Client: The target is a NUDIX hydrolase from Micrococcales.

Target sequence: MSAESFEQPLVSVDVVPLHLGADGTLRVTLGPRQFAPHLGEPALPGVLMGRERSVEAAARALRTKTGIEAEVLLRDVGVFDSPARDPRGPTMAVTKLALGPARDLAPGPPALAVPVAALGPLPFDHAAMIAAAVRSLAAQIWQDREMARALLGAEFTTRTATALQRELEQAAGQAVRADASNMKRRLLATGWVRPTDRVALPEGATGRPSTVWEWEPGTA

Starting nanobody: QVQLQESGGGLVQAGGSLRLSCAASGTSISTYVGGWYRQAPGKEREFVATIDSGGSTLYADSVKGRFTISRDNAKNTVYLQMNSLKPEDTAVYYCAVTRFSPSSRAGYKAYWGQGTQVTVSS

Predicted complex (target, then binder):
Amino acid sequence: MSAESFEQPLVSVDVVPLHLGADGTLRVTLGPRQFAPHLGEPALPGVLMGRERSVEAAARALRTKTGIEAEVLLRDVGVFDSPARDPRGPTMAVTKLALGPARDLAPGPPALAVPVAALGPLPFDHAAMIAAAVRSLAAQIWQDREMARALLGAEFTTRTATALQRELEQAAGQAVRADASNMKRRLLATGWVRPTDRVALPEGATGRPSTVWEWEPGTA
Amino acid sequence: QVQLQESGGGLVQAGGSLRLSCAASGTSISTYVGGWYRQAPGKEREFVATIDSGGSTLYADSVKGRFTISRDNAKNTVYLQMNSLKPEDTAVYYCAVTRFSPSSRAGYKAYWGQGTQVTVSS
């Protein structure tokens, strides 16, 4: 009988903080690593969980690694447990997605808000975590009112929702088909939002203004 | 066939400068993120700098203010200007061009060069 000594990986909690930039692009918040390996490189906020619950560790990671102190929506993404993912030793990552407005998720230096479309290699398997988080968002956003509200905010335009949906379709490996007409139908079908009589352009956008949407009170 | 060829490495005294070039063939890099990474003996490959397709740059803290990444899409080339070199900058420097690809296992598609040695003597 082998000894029943079970070596266990350390457990980290890594967070993918996503928001929409003013231009409607999906952005991830990174912070400079505080320790070797990869000291100073942009990376996802992450901490070892220790004795904490994973949601508490996620909040600590956001605060200490990126300066995000606001309460933000969290959702589970998955587990990343490749044996060699962390050269310091076996580590299993419990990865979460954080959603909210730019003012909560992009606090400024030393944190960086990078368009997901502009990402390359990152320390460890962080790029794979971001990819998984974006796929999860693409699969769930129109089934989860809280996710949509956290990302789109209190008001948003048809143009912003369309640009987001196009980015998510591309990330999911789907034909990119979102346009203003079919996005309006999707928004109405949720029962979550209603069009207003106002139009707006997102900051930096050109072309015609598009309809401003707001959330129905007390809907689910 | 996509290939990246680094050049411009060599031996230099501390305080000196080098300019690395990364010429790509087999695809246009205009829509890719260009990047430089380095690996010293016995260490993990580490990020040095990136430049996205719109020209926005990121730098590792250890090189900020001393190194400058740039791109010339007409020449299909990414550059790294390295000034005020220190012995701790000694490494093999790798060029990469990458695109976020959330359908891939790694989360991106990348092409890598073979590397060029930079040695900074005291």
């Amino acid at each position: 009988m082998s000894a029943e000594s079970f070596e266990q990986p350390l457990v980290s909690v890594d967070v993918v903080p996503l928001h929409l930039g003013a231009d409607g692009t999906l952005r991830v918040t990174l912070g400079p690593r505080q320790f070797a390996p990869h000291l100073g490189e942009p990376a996802l906020p992450g901490v070892l969980m220790g004795r904490e619950r994973s949601v508490e560790a996620a909040a600590r990671a956001l605060r200490t690694k990126t300066g995000i102190e606001a309460e933000v929506l969290l959702r589970d993404v998955g587990v990343f447990d490749s044996p060699a993912r962390d050269p310091r030793g076996p580590t299993m990552a419990v990865t979460k997605l954080a959603l909210g407005p730019a003012r909560d998720l992009a606090p400024g230096p030393p944190a960086l808000a990078v368009p997901v479309a502009a990402l390359g290699p990152l320390p460890f398997d962080h790029a794979a975590m971001i990819a998984a988080a974006v796929r999860s968002l693409a699969a769930q956003i129109w089934q989860d009112r809280e996710m949509a509200r956290a990302l789109l905010g209190a008001e948003f335009t048809t143009r912003t929702a369309t640009a987001l949906q196009r980015e998510l379709e591309q990330a999911a490996g789907q034909a990119v088909r979102a346009d203003a007409s079919n996005m309006k139908r999707r928004l109405l079908a949720t029962g979550w939002v209603r069009p207003t009589d106002r139009v707006a352009l997102p900051e930096g956008a050109t072309g015609r203004p598009s309809t401003v949407w707001e959330w129905e009170p007390g809907t689910a | 066939q996509v290939q990246l060829q680094e050049s411009g490495g060599g031996l230099v005294q501390a305080g000196g400068s080098l300019r690395l070039s990364c010429a790509a063939s087999g695809t246009s890099i205009s829509t890719y993120v260009g990047g430089w990474y380095r690996q010293a003996p016995g260490k993990e490959r580490e990020f040095v700098a990136t430049i996205d397709s719109g020209g926005s740059t990121l730098y590792a803290d250890s090189v900020k203010g001393r190194f400058t990444i740039s791109r010339d899409n007409a020449k299909n080339t990414v550059y790294l200007q390295m000034n005020s070199l220190k012995p701790e900058d000694t490494a093999v420097y790798y060029c990469a061009v990458t695109r976020f690809s959330p359908s891939s296992r790694a989360g991106y598609k990348a092409y890598w060069g073979q590397g060029t040695q930079v040695t900074v003597s005291s």

Consultant: Every structure and outcome here is a computed prediction, with no experimental confirmation.

Client: Numbering sequentially, the first design makes R105F and Y108T in the binder's CDR3. R105 grazes target A128, while Y108 rests on target G120, P121 and A127. If built, would it beat the starting design?

Consultant: Probably not; it is predicted to fall short, so the start remains the incumbent. No reliable pose emerges. Threonine may be too short to replace the ring, but either change could be responsible.

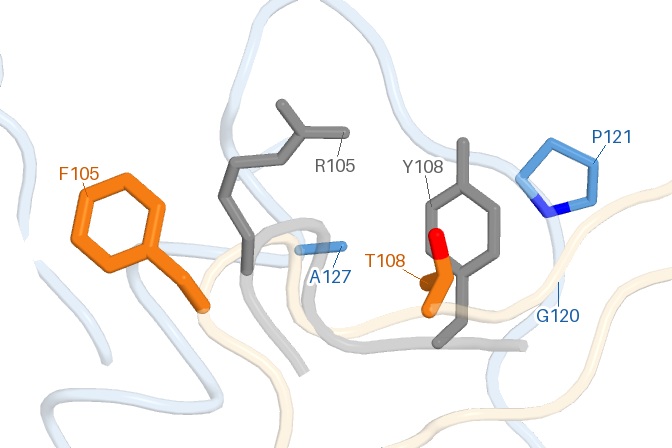
Y108T and R105F near target G120, P121 and A127, with old side chains gray, new ones orange and target residues blue. Only one of the repeated predictions is pictured each time, with dashes for its possible hydrogen bonds; the text follows the consensus of the predictions, so the two can differ.

Client: In CDR3, F100 lies against target V116, A117, L119, I130 and A131. Is F100I harmful or helpful, together with Y108F beside target P121?

Consultant: Very harmful, the prediction suggests, and the incumbent stays. The binder cannot be placed with confidence. Isoleucine may cover that hydrophobic patch poorly, though position 108 also loses its hydroxyl.

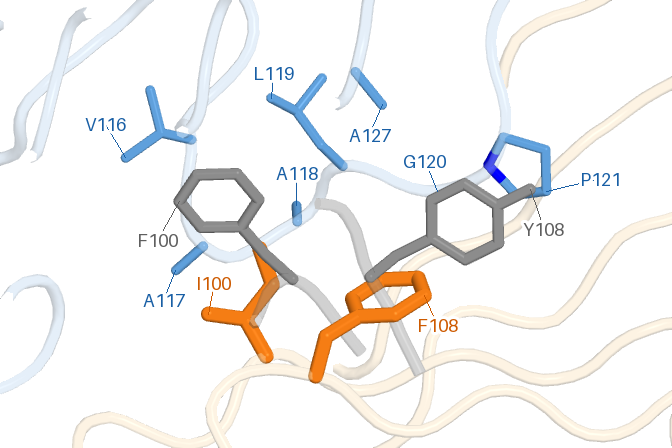
F100I and Y108F, overlaid on the earlier pose, near target V116, L119, P121 and A127.

Client: CDR3's R99 only brushes target L119, and Y108 still covers target G120, P121 and A127. Do R99Y and Y108Q reduce binding?

Consultant: No, they increase predicted binding, making this the incumbent. Y99 has no stable contact, but Q108 hydrogen-bonds to the target backbone at G120 and L122 and touches A127. The backbone of binder S104 also gains a bond to target R135. Glutamine's amide plausibly suits the exposed backbone, although neither change is tested alone.

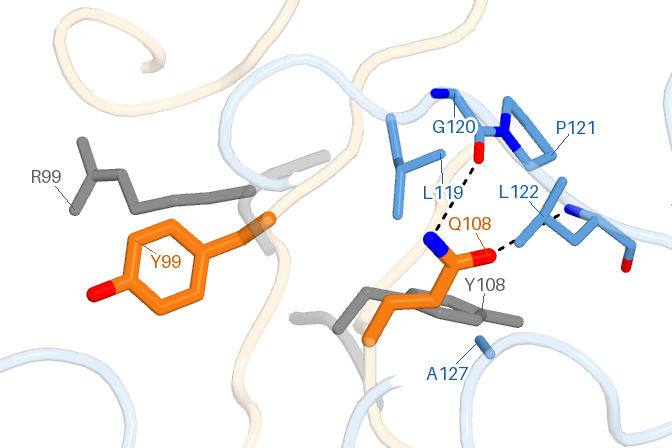
Y108Q and R99Y near target L119, G120, L122 and A127.

Client: T50 in CDR2 has no lasting contact, while F100 sits against target V116, L119, I130 and A131. Can a design with T50R and F100Q out-bind the incumbent?

Consultant: No, it is predicted to fall far short, and both are dropped. There is no dependable pose. A polar amide probably suits that greasy patch badly, and the bulky arginine may add trouble.

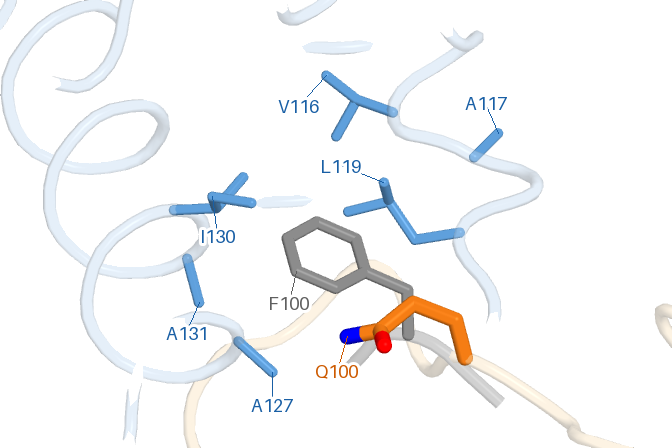
F100Q near target V116, L119, I130 and A131.

Client: CDR3's T98 touches target G120, and F100 occupies the same hydrophobic patch. Give me a call on T98V with F100R: keep, cut, or indifferent?

Consultant: Cut; modelled binding worsens sharply. The pose is too uncertain to read, but burying a charge among nonpolar side chains is likely costly. Losing threonine's hydroxyl could also matter.

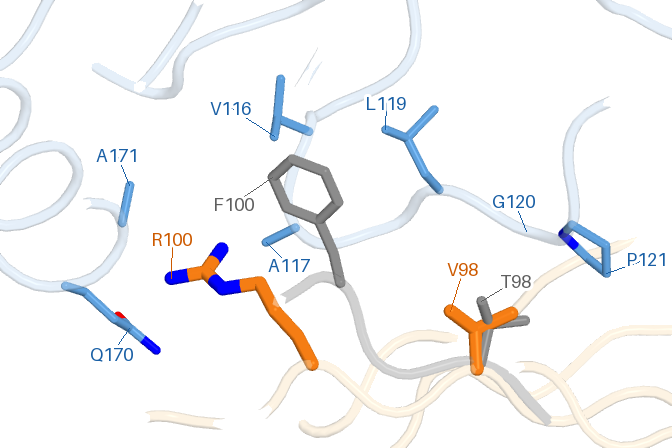
F100R and T98V, overlaid on the earlier pose, near target V116, L119, G120 and P121.

Client: L58 in CDR2 leans on target V114, and A110 in CDR3 has no regular partner. Assuming a design with L58M and A110F were built, would it beat the incumbent?

Consultant: Probably not; they are predicted to be about even, so neither change is kept. M58 reaches target L112 as well as V114, and F110 meets target P121. The added contact brings no evident benefit.

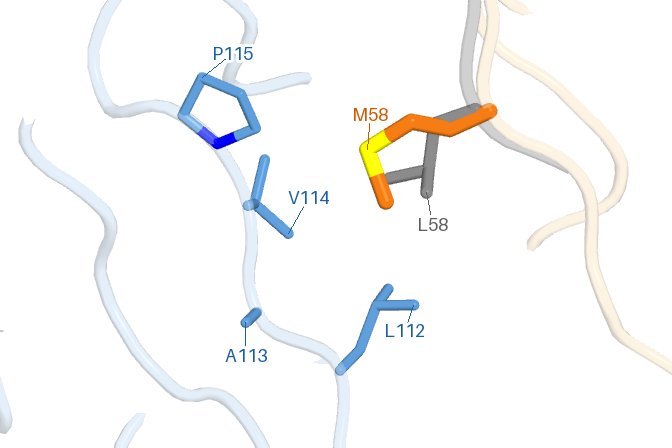
L58M near target L112 and V114.

Client: R105 just skims target A128. Is R105Y alone harmful or helpful?

Consultant: Neither, apparently; predicted binding is level and the incumbent stands. Y105 lightly brushes target F80, A128 and R135, and binder S103 gains a backbone-to-backbone hydrogen bond with target A171. Position 105 may be too peripheral for a ring to help.

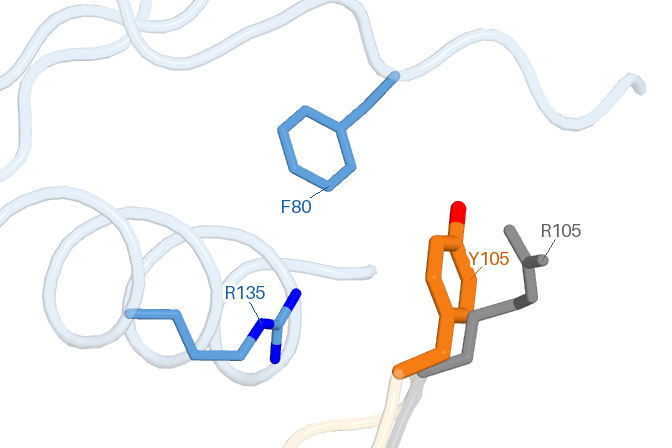
R105Y near target F80 and R135.

Client: CDR3's S103 makes glancing contact with target R135 and A171, as R105 does with target A128. Do S103G and R105M reduce binding?

Consultant: Yes, they reduce it in the prediction, so both go. G103 grazes only target R135, M105 still skims A128, and binder S104 loses its bond to R135. Glycine may loosen the loop, though methionine's part cannot be separated.

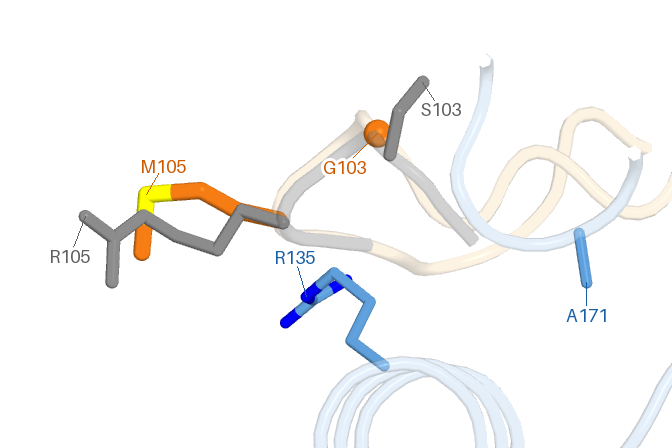
S103G and R105M near target R135 and A171.

Client: A96, at the base of CDR3, scarcely reaches target P121. Can the A96F design out-bind the incumbent?

Consultant: Yes, it is expected to, and it becomes the incumbent. F96 settles against target P121, and aromatic rings pair well with proline, which likely explains the gain. Meanwhile, binder S103 gains a backbone bond with target A171, and binder Q108 loses its bond to target L122.

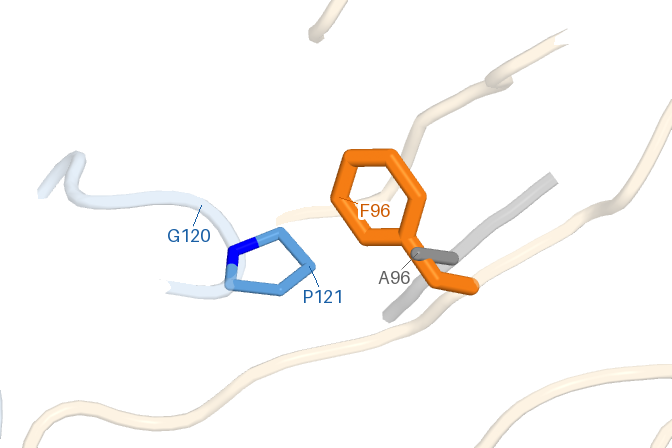
A96F near target G120 and P121.

Client: G107 in CDR3 lightly touches target A127, A128 and A131. What is your call on G107P: keep, cut, or indifferent?

Consultant: Cut; predicted binding worsens. P107 holds no steady contact, and hydrogen bonds from binder T98 to target L119 and binder A106 to target A128 disappear. Binder F100, P102 and S103 pick up contacts without making up the loss. Rigid proline probably distorts a turn that glycine allows.

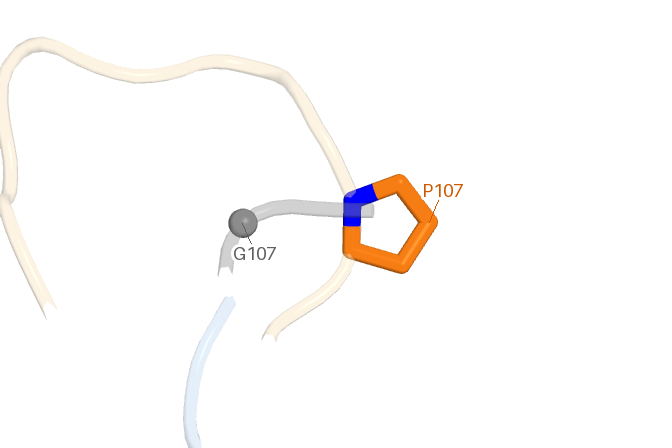
G107P, with the old binder overlaid on the new pose and no target residue close enough to draw.

Client: V33 in CDR1 rests on target A118, and G107 skims target A127, A128 and A131. If built, would a design with V33A and G107A beat the incumbent?

Consultant: Probably not; it falls short in the prediction and is set aside. A33 still meets target A118, and A107 presses on target A127 and A128. However, binder S104 and A106 lose their backbone bonds to target R135 and A128. Both replacements for glycine cost the A106 bond, suggesting the turn tolerates side chains poorly, though V33A may contribute.

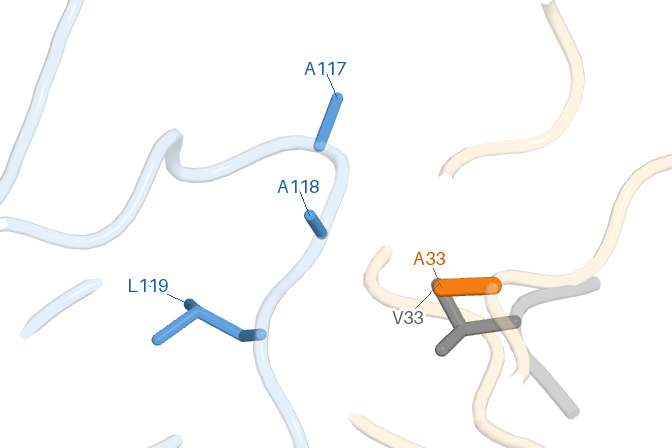
V33A near target A117, A118 and L119.

Client: With F96 in place, R105 still only grazes target A128. Is R105Y harmful or helpful now?

Consultant: Neither, going by the prediction, so arginine stays. Y105 again makes only faint contact with target F80, A128 and R135, presumably too little to matter.

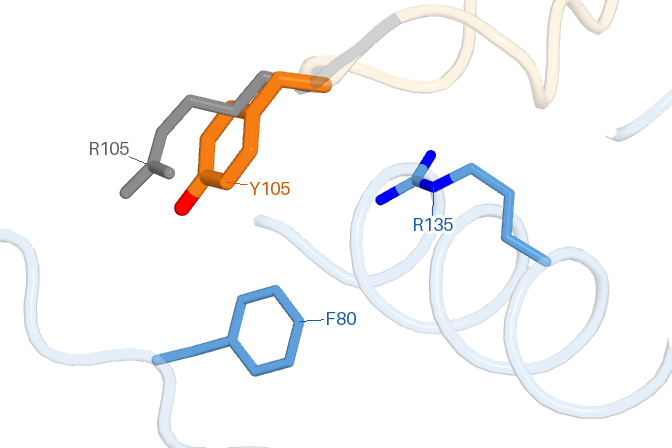
R105Y beside target F80 and R135.

Client: S56 in CDR2 has no consistent contact, while the backbone of S104 in CDR3 bonds to target R135. Do S56E and S104Y reduce binding?

Consultant: No, computed binding increases, and this becomes the incumbent. E56 finds no steady partner, and Y104 merely brushes target A131 and R135, without the old bond. Binder P102 gains contact with target V134, binder Q108 regains its bond to target L122, and binder S103 loses its bond with target A171. The loop may sit better, but the contacts do not clearly explain the gain or single out either change.

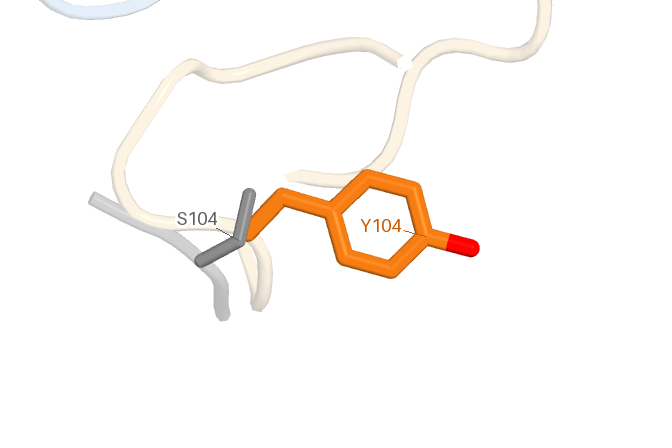
S104Y, with no target residue close enough to draw.

Client: Binder L58 now lies against target L112, and F100 against target V116, L119, I130 and A131. Can L58V with F100M out-bind the incumbent?

Consultant: No, it falls far short in the prediction, and neither is kept. No trustworthy pose results. Methionine is hydrophobic, but its flexible chain may be a poor substitute for a flat ring. Shortening position 58 could hurt too.

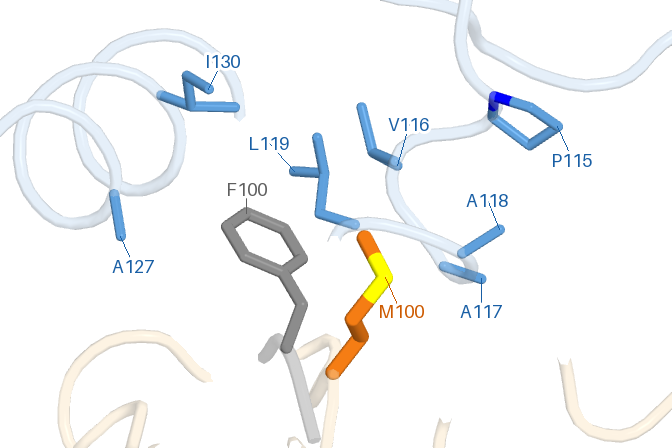
F100M, overlaid on the earlier pose, near target V116, L119 and I130.

Client: D52 in CDR2 contacts target A118, next to the patch under binder F100. Give me a call on D52S with F100M: keep, cut, or indifferent?

Consultant: Cut; expected binding worsens greatly, again without a reliable pose. F100M accompanies a large loss with two different partners, making it the likelier cause, though it is never isolated.

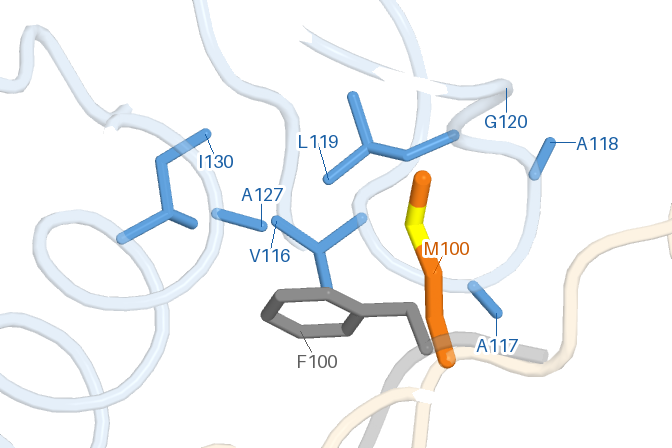
F100M, overlaid on the earlier pose, near target V116, A118, L119 and I130.

Client: Which design comes out best overall?

Consultant: The incumbent, carrying S56E, A96F, R99Y, S104Y and Y108Q. It is predicted to bind far better than the start, with a confidently modelled interface.

Final sequence: QVQLQESGGGLVQAGGSLRLSCAASGTSISTYVGGWYRQAPGKEREFVATIDSGGETLYADSVKGRFTISRDNAKNTVYLQMNSLKPEDTAVYYCFVTYFSPSYRAGQKAYWGQGTQVTVSS

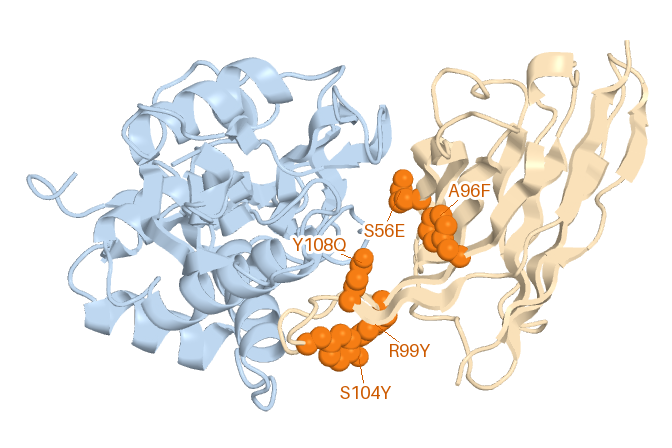
The whole final complex, with the target pale blue, the binder pale orange and side chains that differ from the start as orange spheres.

Client: What does this target want from a binder?

Consultant: The predictions favor a CDR3 that combines hydrophobic packing with hydrogen bonds to the target's backbone. Binder F100 covers target V116, L119, I130 and A131, while binder P102 meets target A131, V134 and A171 and bonds to R135. Binder F96, T98 and W112 gather around target P121, and the ring at 96 is the only gain traced to a single change. Binder T98, A106 and Q108 supply the backbone bonds, with glutamine's long polar side chain reaching target G120 and L122.

Around that core, binder V33 and D52 touch target A118, and binder L58 touches target L112. In the framework, Y37 contacts target E41, R45 forms a salt bridge with it, and E44 meets target H38 and L39.

The predictions argue against replacing binder F100 or G107: every design lacking that phenylalanine fares far worse, though always with a second change, and both lacking that glycine fare worse. Tyrosine at 105, or L58M with A110F, adds contact without improving predicted binding.